An arginine in a loop, with aromatic side chains and further arginines for company, marks the binding site on the RRM domain of the U1 small nuclear ribonucleoprotein 70 kDa from Dictyostelium discoideum. The binder is an antibody Fv, numbered sequentially along each chain. Every structure and outcome here comes from computation, not from an assay.

Target: KTIFVSRISYKTTQQKLEFEFGQFGPIKSLFLVKDSNNPEKHTGYAFIEFERERDMKAAYKQADGMKIDDRRIVVDIERG

Starting binder: VH: QVQLQESGPGLVKPSQTLSLTCSFSGFSLTDPYALDGWIRQPSGKGLEWLAYIDVYDMKFYNPSLKSRLTISKDTSKNQVSLKITSVTAADTAVYFCARDEDLIIVYWGQGTLVTVSS VL: DIQMTQSTSSLSASVGDRVTITCRASQRIEWGLAWYQQKPGKAVKLLIYYASNLQSGVPSRFSGSGSGTDYTLTISSLQQEDFATYFCQQRKGNTLTFGQGTKLEIK

Predicted complex (target, then binder):
Amino acid sequence: KTIFVSRISYKTTQQKLEFEFGQFGPIKSLFLVKDSNNPEKHTGYAFIEFERERDMKAAYKQADGMKIDDRRIVVDIERG
Amino acid sequence: QVQLQESGPGLVKPSQTLSLTCSFSGFSLTDPYALDGWIRQPSGKGLEWLAYIDVYDMKFYNPSLKSRLTISKDTSKNQVSLKITSVTAADTAVYFCARDEDLIIVYWGQGTLVTVSS
Amino acid sequence: DIQMTQSTSSLSASVGDRVTITCRASQRIEWGLAWYQQKPGKAVKLLIYYASNLQSGVPSRFSGSGSGTDYTLTISSLQQEDFATYFCQQRKGNTLTFGQGTKLEIK
Repeated sequence: KTIFVSRISYKTTQQKLEFEFGQFGPIKSLFLVKDSNNPEKHTGYAFIEFERERDMKAAYKQADGMKIDDRRIVVDIERG
Repeated sequence: QVQLQESGPGLVKPSQTLSLTCSFSGFSLTDPYALDGWIRQPSGKGLEWLAYIDVYDMKFYNPSLKSRLTISKDTSKNQVSLKITSVTAADTAVYFCARDEDLIIVYWGQGTLVTVSS
Repeated sequence: DIQMTQSTSSLSASVGDRVTITCRASQRIEWGLAWYQQKPGKAVKLLIYYASNLQSGVPSRFSGSGSGTDYTLTISSLQQEDFATYFCQQRKGNTLTFGQGTKLEIK
């Protein structure tokens, strides 16, 4: 029930992602991957787990290529 | 002036590992939104995307070939490399390195022919 | 994954003709369709991105259109330098798939 989001703008906060992807349904967890050399910045990658598989599939289908903070994001299903 | 230059073995025997290197000039491999990688074209056929890698060492592979591919980056040399294991005649192709910027393949190398033959 | 089909592998036309090259996806594409030009001995060149946006430096005689599964590249008045192979490319998530190409031959 997890999507992998990439190419996220540096301007985009975890709260912004929770807002945008919460519109597909309740989010169980969201992990915005931080730069190990500069933890105040993120890498542009996030893992978003939905409570329901149906909502995950809707996000996968509808959010790929969506613009957040003037940048198109990429959405894939996490392996598995 | 952006330049991508492929380097490869020309000829590889079946079952061996094919190694390719792309050297980049005119820009830095440190752009966090860029993806660098490889696309190939078998003779008389279409293009096939192989792999991309970014500044954070995040790697993306063509699912049909993933078990045979390894992509790597050496930022100090401004190089991206690809290995393809267990090659067959089906791996004979022109290999292009490429740079994707903002979801668009903006720069392509001129290509290097690799032939797999006994 | 999404398959891209260019049903015409070779096309002949004269200078000045209007040429249309088609590309069909096996599933609906929302945003990631691009067109490229490949000439012998030259680097591949991006023409059109996001289905209809003209890349900087590309002549205005090139245009792209389409949505869903059906996409076209149009050359409004064919020039001698337009002899090349043209291919479409789609992106879904982090996976890229190309059409097999359409070779444009000038009579």

That arginine, target R7, initially pairs with heavy-chain D102. The heavy chain also covers target F4, Y10 and Y45, while the light chain meets target Y60, D64 and D76.

## Candidate 1

Light-chain K92R replaces a CDR-L3 lysine that forms a salt bridge with target D64, rests against target Y60 and hydrogen-bonds to its backbone. With this swap, the predicted association seems to improve. Arginine keeps those contacts and also packs against D64, probably helped by its broad, flat guanidinium group. This becomes the parent sequence.

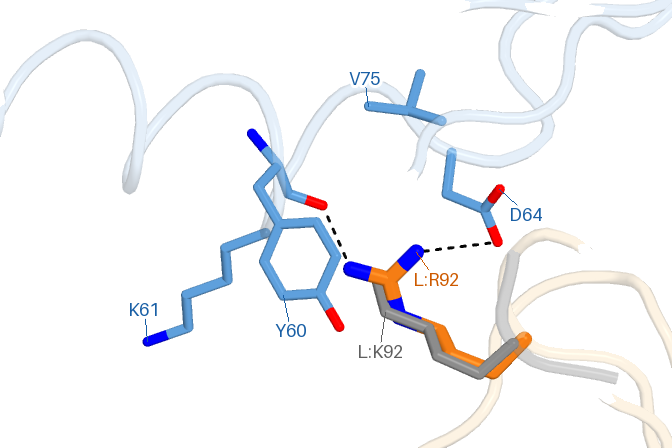
Light-chain K92R, old side chain gray and new orange, with target Y60, K61, D64 and V75 in blue. The close-ups each come from a single predicted structure, whose polar contacts are dashed; the text counts only contacts that most of the models share.

## Candidate 2

Heavy-chain Y56R removes a CDR-H2 tyrosine that hydrogen-bonds to target Y10 and D35 and lies against D35 and T43. The outcome is a predicted loss of binding. Arginine touches target T43 and Y45 but makes neither hydrogen bond, suggesting that a positive charge near D35 cannot replace the well-placed phenol.

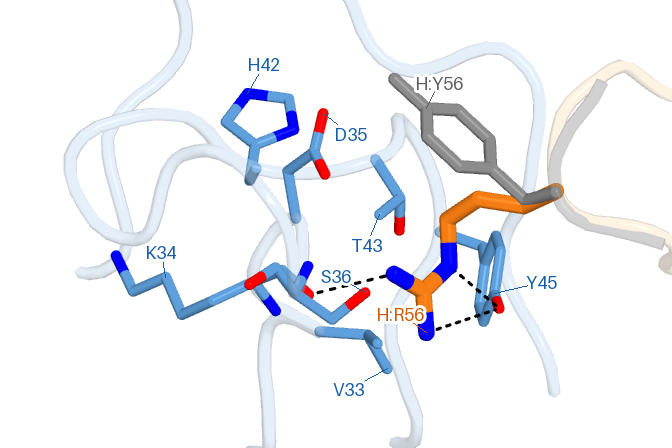
Heavy-chain Y56R with target D35, T43 and Y45.

## Candidate 3

Heavy-chain Y33F/light-chain N94H alters a tyrosine touching target Y10 and R71 and an asparagine hydrogen-bonded to target S6 and D76. The resulting binder is predicted to grip about as firmly as the parent sequence. Phenylalanine gives up a hydrogen bond to the Y10 backbone, while histidine keeps the polar contacts and reaches target V74, perhaps compensating. Neither swap is kept.

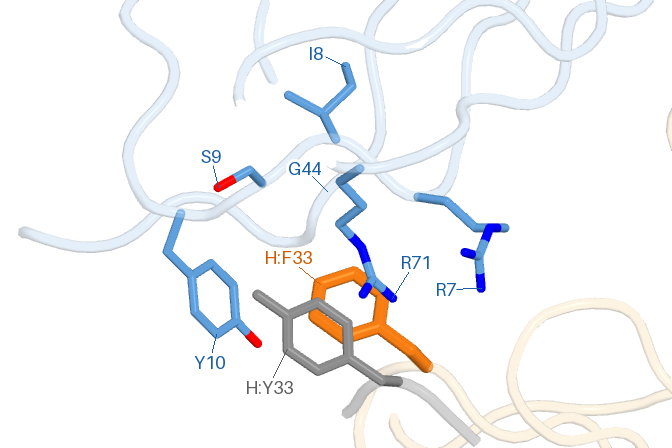
Heavy-chain Y33F with target R7, Y10 and R71.

## Candidate 4

Heavy-chain D54W/light-chain R92I replaces an aspartate hydrogen-bonded to target Y45 and the arginine engaging target Y60 and D64. Put simply, the binder is expected to stick far less tightly. No reliable bound arrangement emerges. Losing either polar interaction could be responsible, as could the tryptophan's bulk.

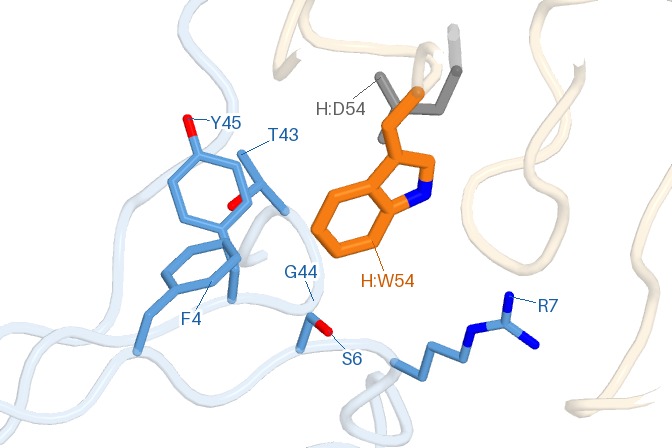
Heavy-chain D54W with target F4, R7 and Y45.

## Candidate 5

Heavy-chain D54T/D100P changes the same partner of target Y45, along with a CDR-H3 aspartate paired with target R7. Judged against the parent sequence, it confers greatly diminished predicted binding. The binder's placement is uncertain. Both swaps remove negative charge, and proline may also distort the loop.

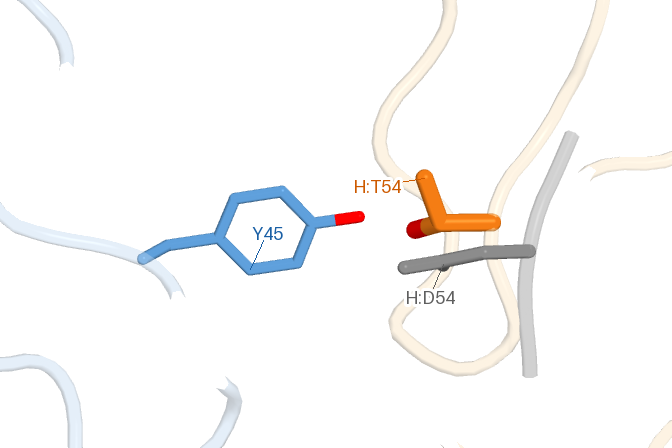
Heavy-chain D54T, overlaid on the parent pose, with target Y45.

## Candidate 6

Heavy-chain Y33G/M58W exchanges the ring touching target Y10 and R71 and a methionine lying on target F4 and Y45. This variant's modelled binding parallels that of the parent sequence. The glycine backbone hydrogen-bonds to target R7, and tryptophan spreads further, onto target V33 and F47. The wider hydrophobic contact may offset the missing ring. The parent sequence stays.

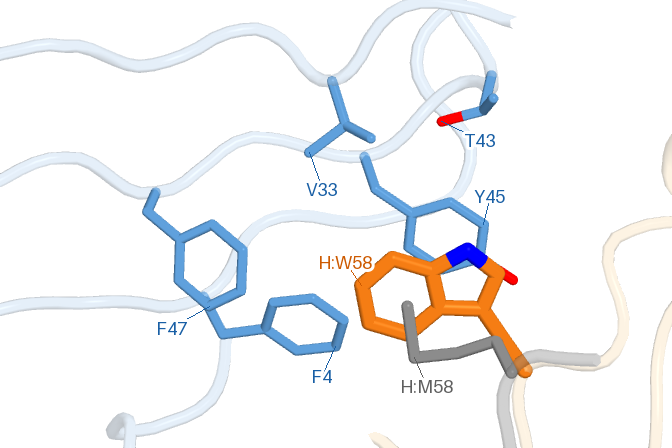
Heavy-chain M58W with target F4, V33, Y45 and F47.

## Candidate 7

Heavy-chain L103D/light-chain Y50W replaces a leucine set against target R7, R72 and V74 and a tyrosine touching R72. With these swaps, the computed association seems to deteriorate. Aspartate forms a salt bridge with R7, but the leucine's packing disappears and tryptophan finds no lasting partner. Even beside arginines, nonpolar contact may be worth more than added charge.

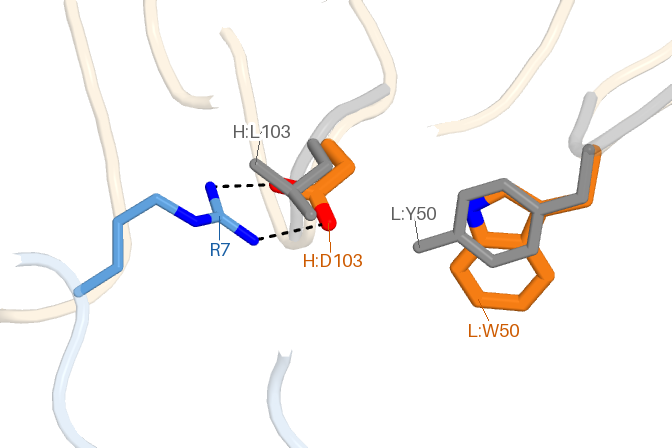
Heavy-chain L103D/light-chain Y50W with target R7, the old binder overlaid on the new pose.

## Candidate 8

Light-chain G93N adds a side chain to a CDR-L3 glycine whose backbone hydrogen-bonds to target D64. The result is a loss of modelled binding. Asparagine gains contacts with target Y60 and V75, but light-chain R92 lets go of Y60 and light-chain W31 loses a hydrogen bond to D64. The newcomer appears to crowd its neighbours.

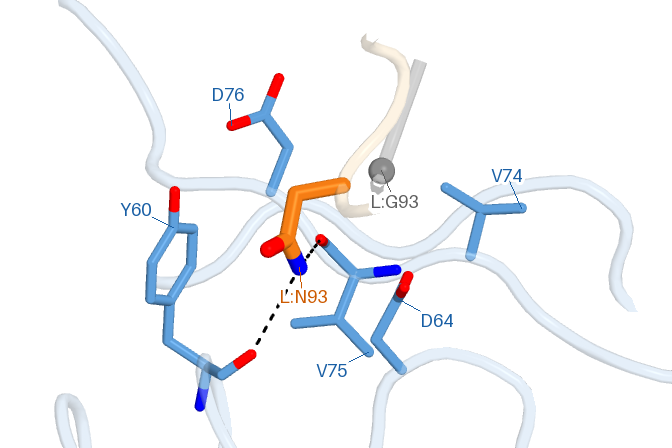
Light-chain G93N with target Y60, D64 and V75.

## Candidate 9

Heavy-chain F60V/L103R changes a ring resting on target F4 and Y45 and the leucine beside target R7, R72 and V74. This yields a binder predicted to grip far less firmly than the parent sequence. Its contacts cannot be assigned with confidence. Valine may leave the aromatic patch uncovered, and arginine may be repelled by the target's own arginines.

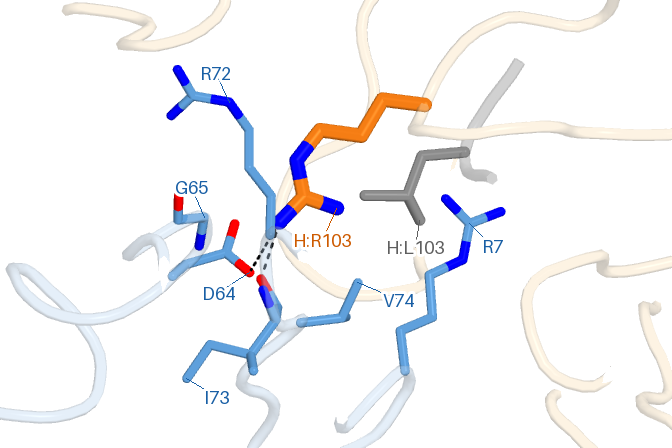
Heavy-chain L103R with target R7, R72 and V74.

## Candidate 10

Heavy-chain D100T/light-chain R91H replaces both an aspartate paired with target R7 and an arginine whose like charge sits near it. In short, the modelled binder sticks much less tightly. No dependable complex results. Any relief of repulsion seems insufficient to cover the lost salt bridge, though either swap could be harmful.

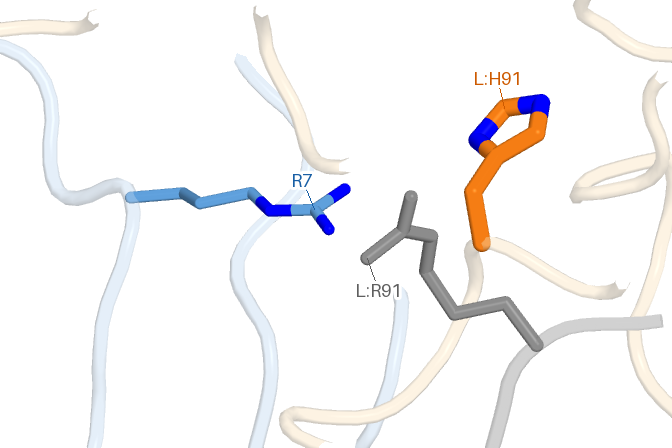
Light-chain R91H with target R7.

## Candidate 11

Light-chain G93W puts an indole on the glycine that bonds through its backbone to target D64. Relative to the parent sequence, it confers diminished predicted binding. Tryptophan settles against target Y60 and D64, but again light-chain R92 loses Y60 and light-chain W31 loses a bond to D64. The same disturbance from such different side chains points to a shortage of room.

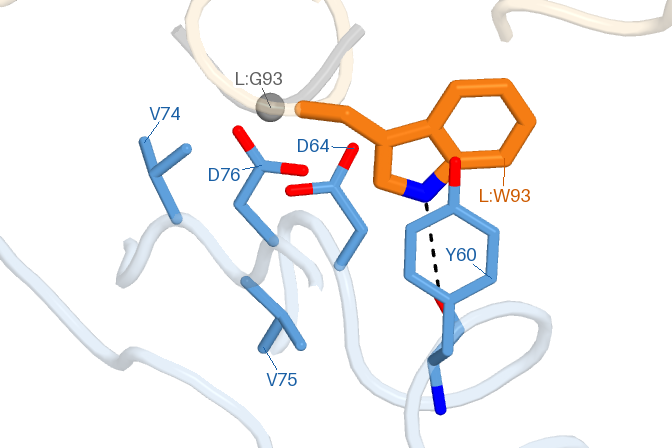
Light-chain G93W with target Y60, D64 and D76.

## Candidate 12

Heavy-chain Y56E/D100Q alters the tyrosine contacting target Y10, D35 and T43 and the aspartate paired with target R7. In computed binding, this variant falls far below the parent sequence. Its position on the target is unresolved. Glutamate could repel D35, and neutral glutamine cannot form the salt bridge.

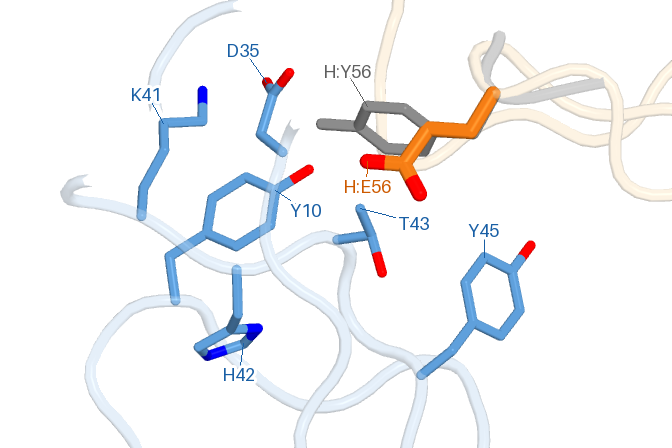
Heavy-chain Y56E, overlaid on the parent pose, with target Y10, D35 and T43.

## Candidate 13

Heavy-chain M58W/light-chain R91A replaces the methionine on target F4 and Y45 and the arginine near target R7. With this pair, the predicted association seems to weaken. Tryptophan again reaches target V33 and F47, while alanine makes no persistent contact. Light-chain G93 and N94 lose hydrogen bonds to target D64 and D76, respectively. Light-chain R91 may therefore support its loop despite its charge, although no candidate isolates it.

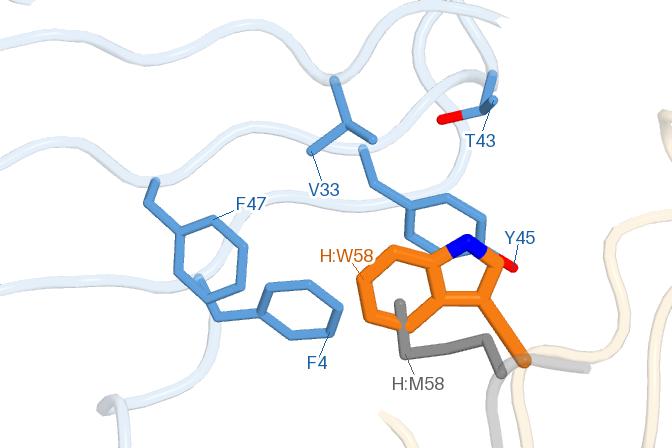
Heavy-chain M58W with target F4, V33, Y45 and F47.

## Candidate 14

Light-chain G93L/N94H changes the glycine bonded to target D64 and the asparagine bonded to target S6 and D76. The outcome is a large predicted loss of binding. Leucine touches target Y60 and D76, and histidine retains S6, but the hydrogen bonds from these positions to D64 and D76 vanish. Light-chain W31 and R92 are disturbed once more, making leucine the likelier cause.

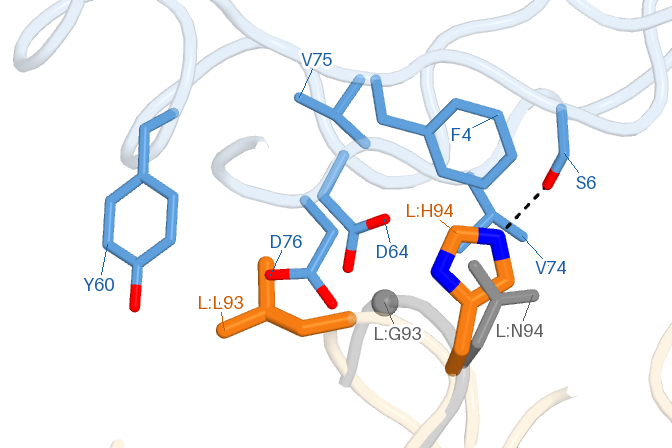
Light-chain G93L/N94H with target S6, Y60, D64 and D76.

## Candidate 15

Heavy-chain Y33F/light-chain Y50M replaces the tyrosine touching target Y10 and R71 and the one against target R72. It yields a binder expected to grip more firmly than the parent sequence. Phenylalanine lies against target R7, Y10 and R71, methionine only grazes R72, and heavy-chain D102 loses its salt bridge to R71. These contacts do not explain the gain. Both swaps enter the parent sequence.

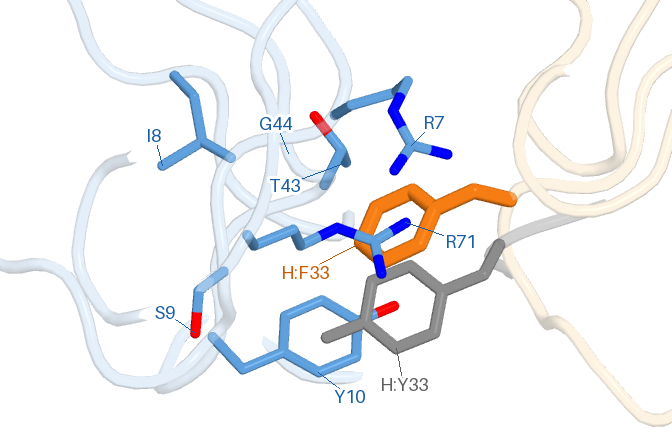
Heavy-chain Y33F with target R7, Y10 and R71.

## Candidate 16

Heavy-chain F33Y/V55Q returns a hydroxyl to the ring beside target R7, Y10 and R71 and replaces a valine with no regular target partner. Put simply, the binder is predicted to stick more tightly. Tyrosine hydrogen-bonds to the Y10 backbone and glutamine to Y10, although heavy-chain Y56 loses its own bond there. Heavy-chain D100 now pairs with R7, and heavy-chain D102 shifts from R7 to R71. This rearranged polar network plausibly helps, though neither swap can be credited alone. Both are kept.

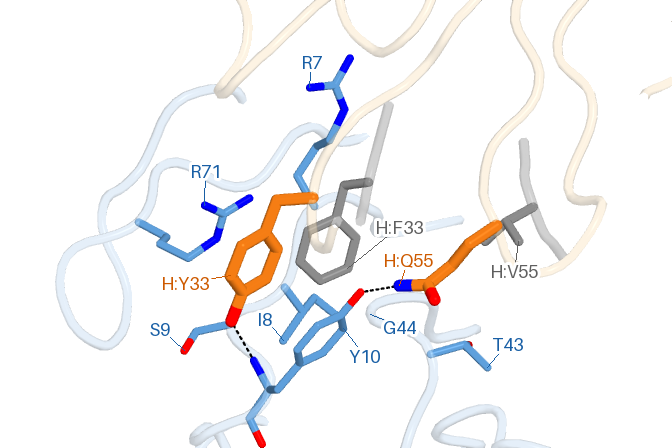
Heavy-chain F33Y/V55Q with target R7, S9, Y10 and R71.

## What the target wants

The best design is candidate 16, carrying heavy-chain V55Q and light-chain Y50M/K92R. Its predicted binding is far better than that of the starting binder, and its interface is modelled with moderate confidence.

Final binder: VH: QVQLQESGPGLVKPSQTLSLTCSFSGFSLTDPYALDGWIRQPSGKGLEWLAYIDQYDMKFYNPSLKSRLTISKDTSKNQVSLKITSVTAADTAVYFCARDEDLIIVYWGQGTLVTVSS VL: DIQMTQSTSSLSASVGDRVTITCRASQRIEWGLAWYQQKPGKAVKLLIYMASNLQSGVPSRFSGSGSGTDYTLTISSLQQEDFATYFCQQRRGNTLTFGQGTKLEIK

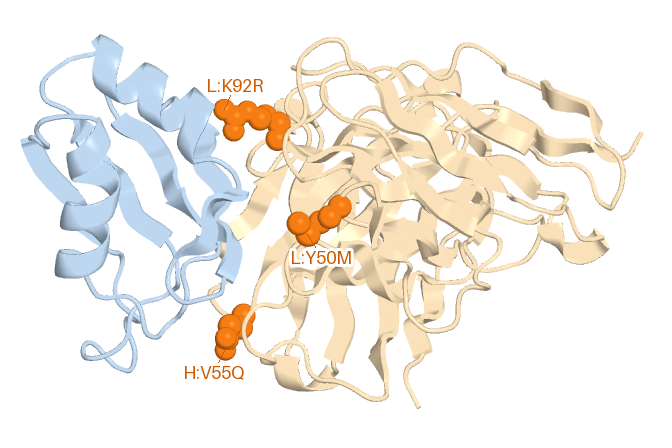
The final complex, target pale blue and binder pale orange, with side chains that differ from the start as orange spheres.

The predictions favor acidic side chains at heavy-chain 100 and 102 facing target R7 and R71, with nonpolar heavy-chain L103 against target R72 and V74. Target F4 and Y45 suit hydrophobic residues at heavy-chain 58 and 60, with a hydrogen bond from heavy-chain D54. Around target Y10 and D35, the favored set is heavy-chain Y33, Q55 and Y56, although position 33 tolerates change. Most of these preferences rest on paired swaps and remain inferences.

Single swaps speak most clearly in CDR-L3, where the predictions favor light-chain R92 against target Y60 and D64, followed by glycine at 93. Beside them, light-chain N94 bonds to target S6 and D76. The predictions argue against a side chain at light-chain 93, a charge at heavy-chain 56 or 103, and removal of heavy-chain D54 or D100 or light-chain R91. Added contacts seem to bring little when they displace those a neighbour already makes.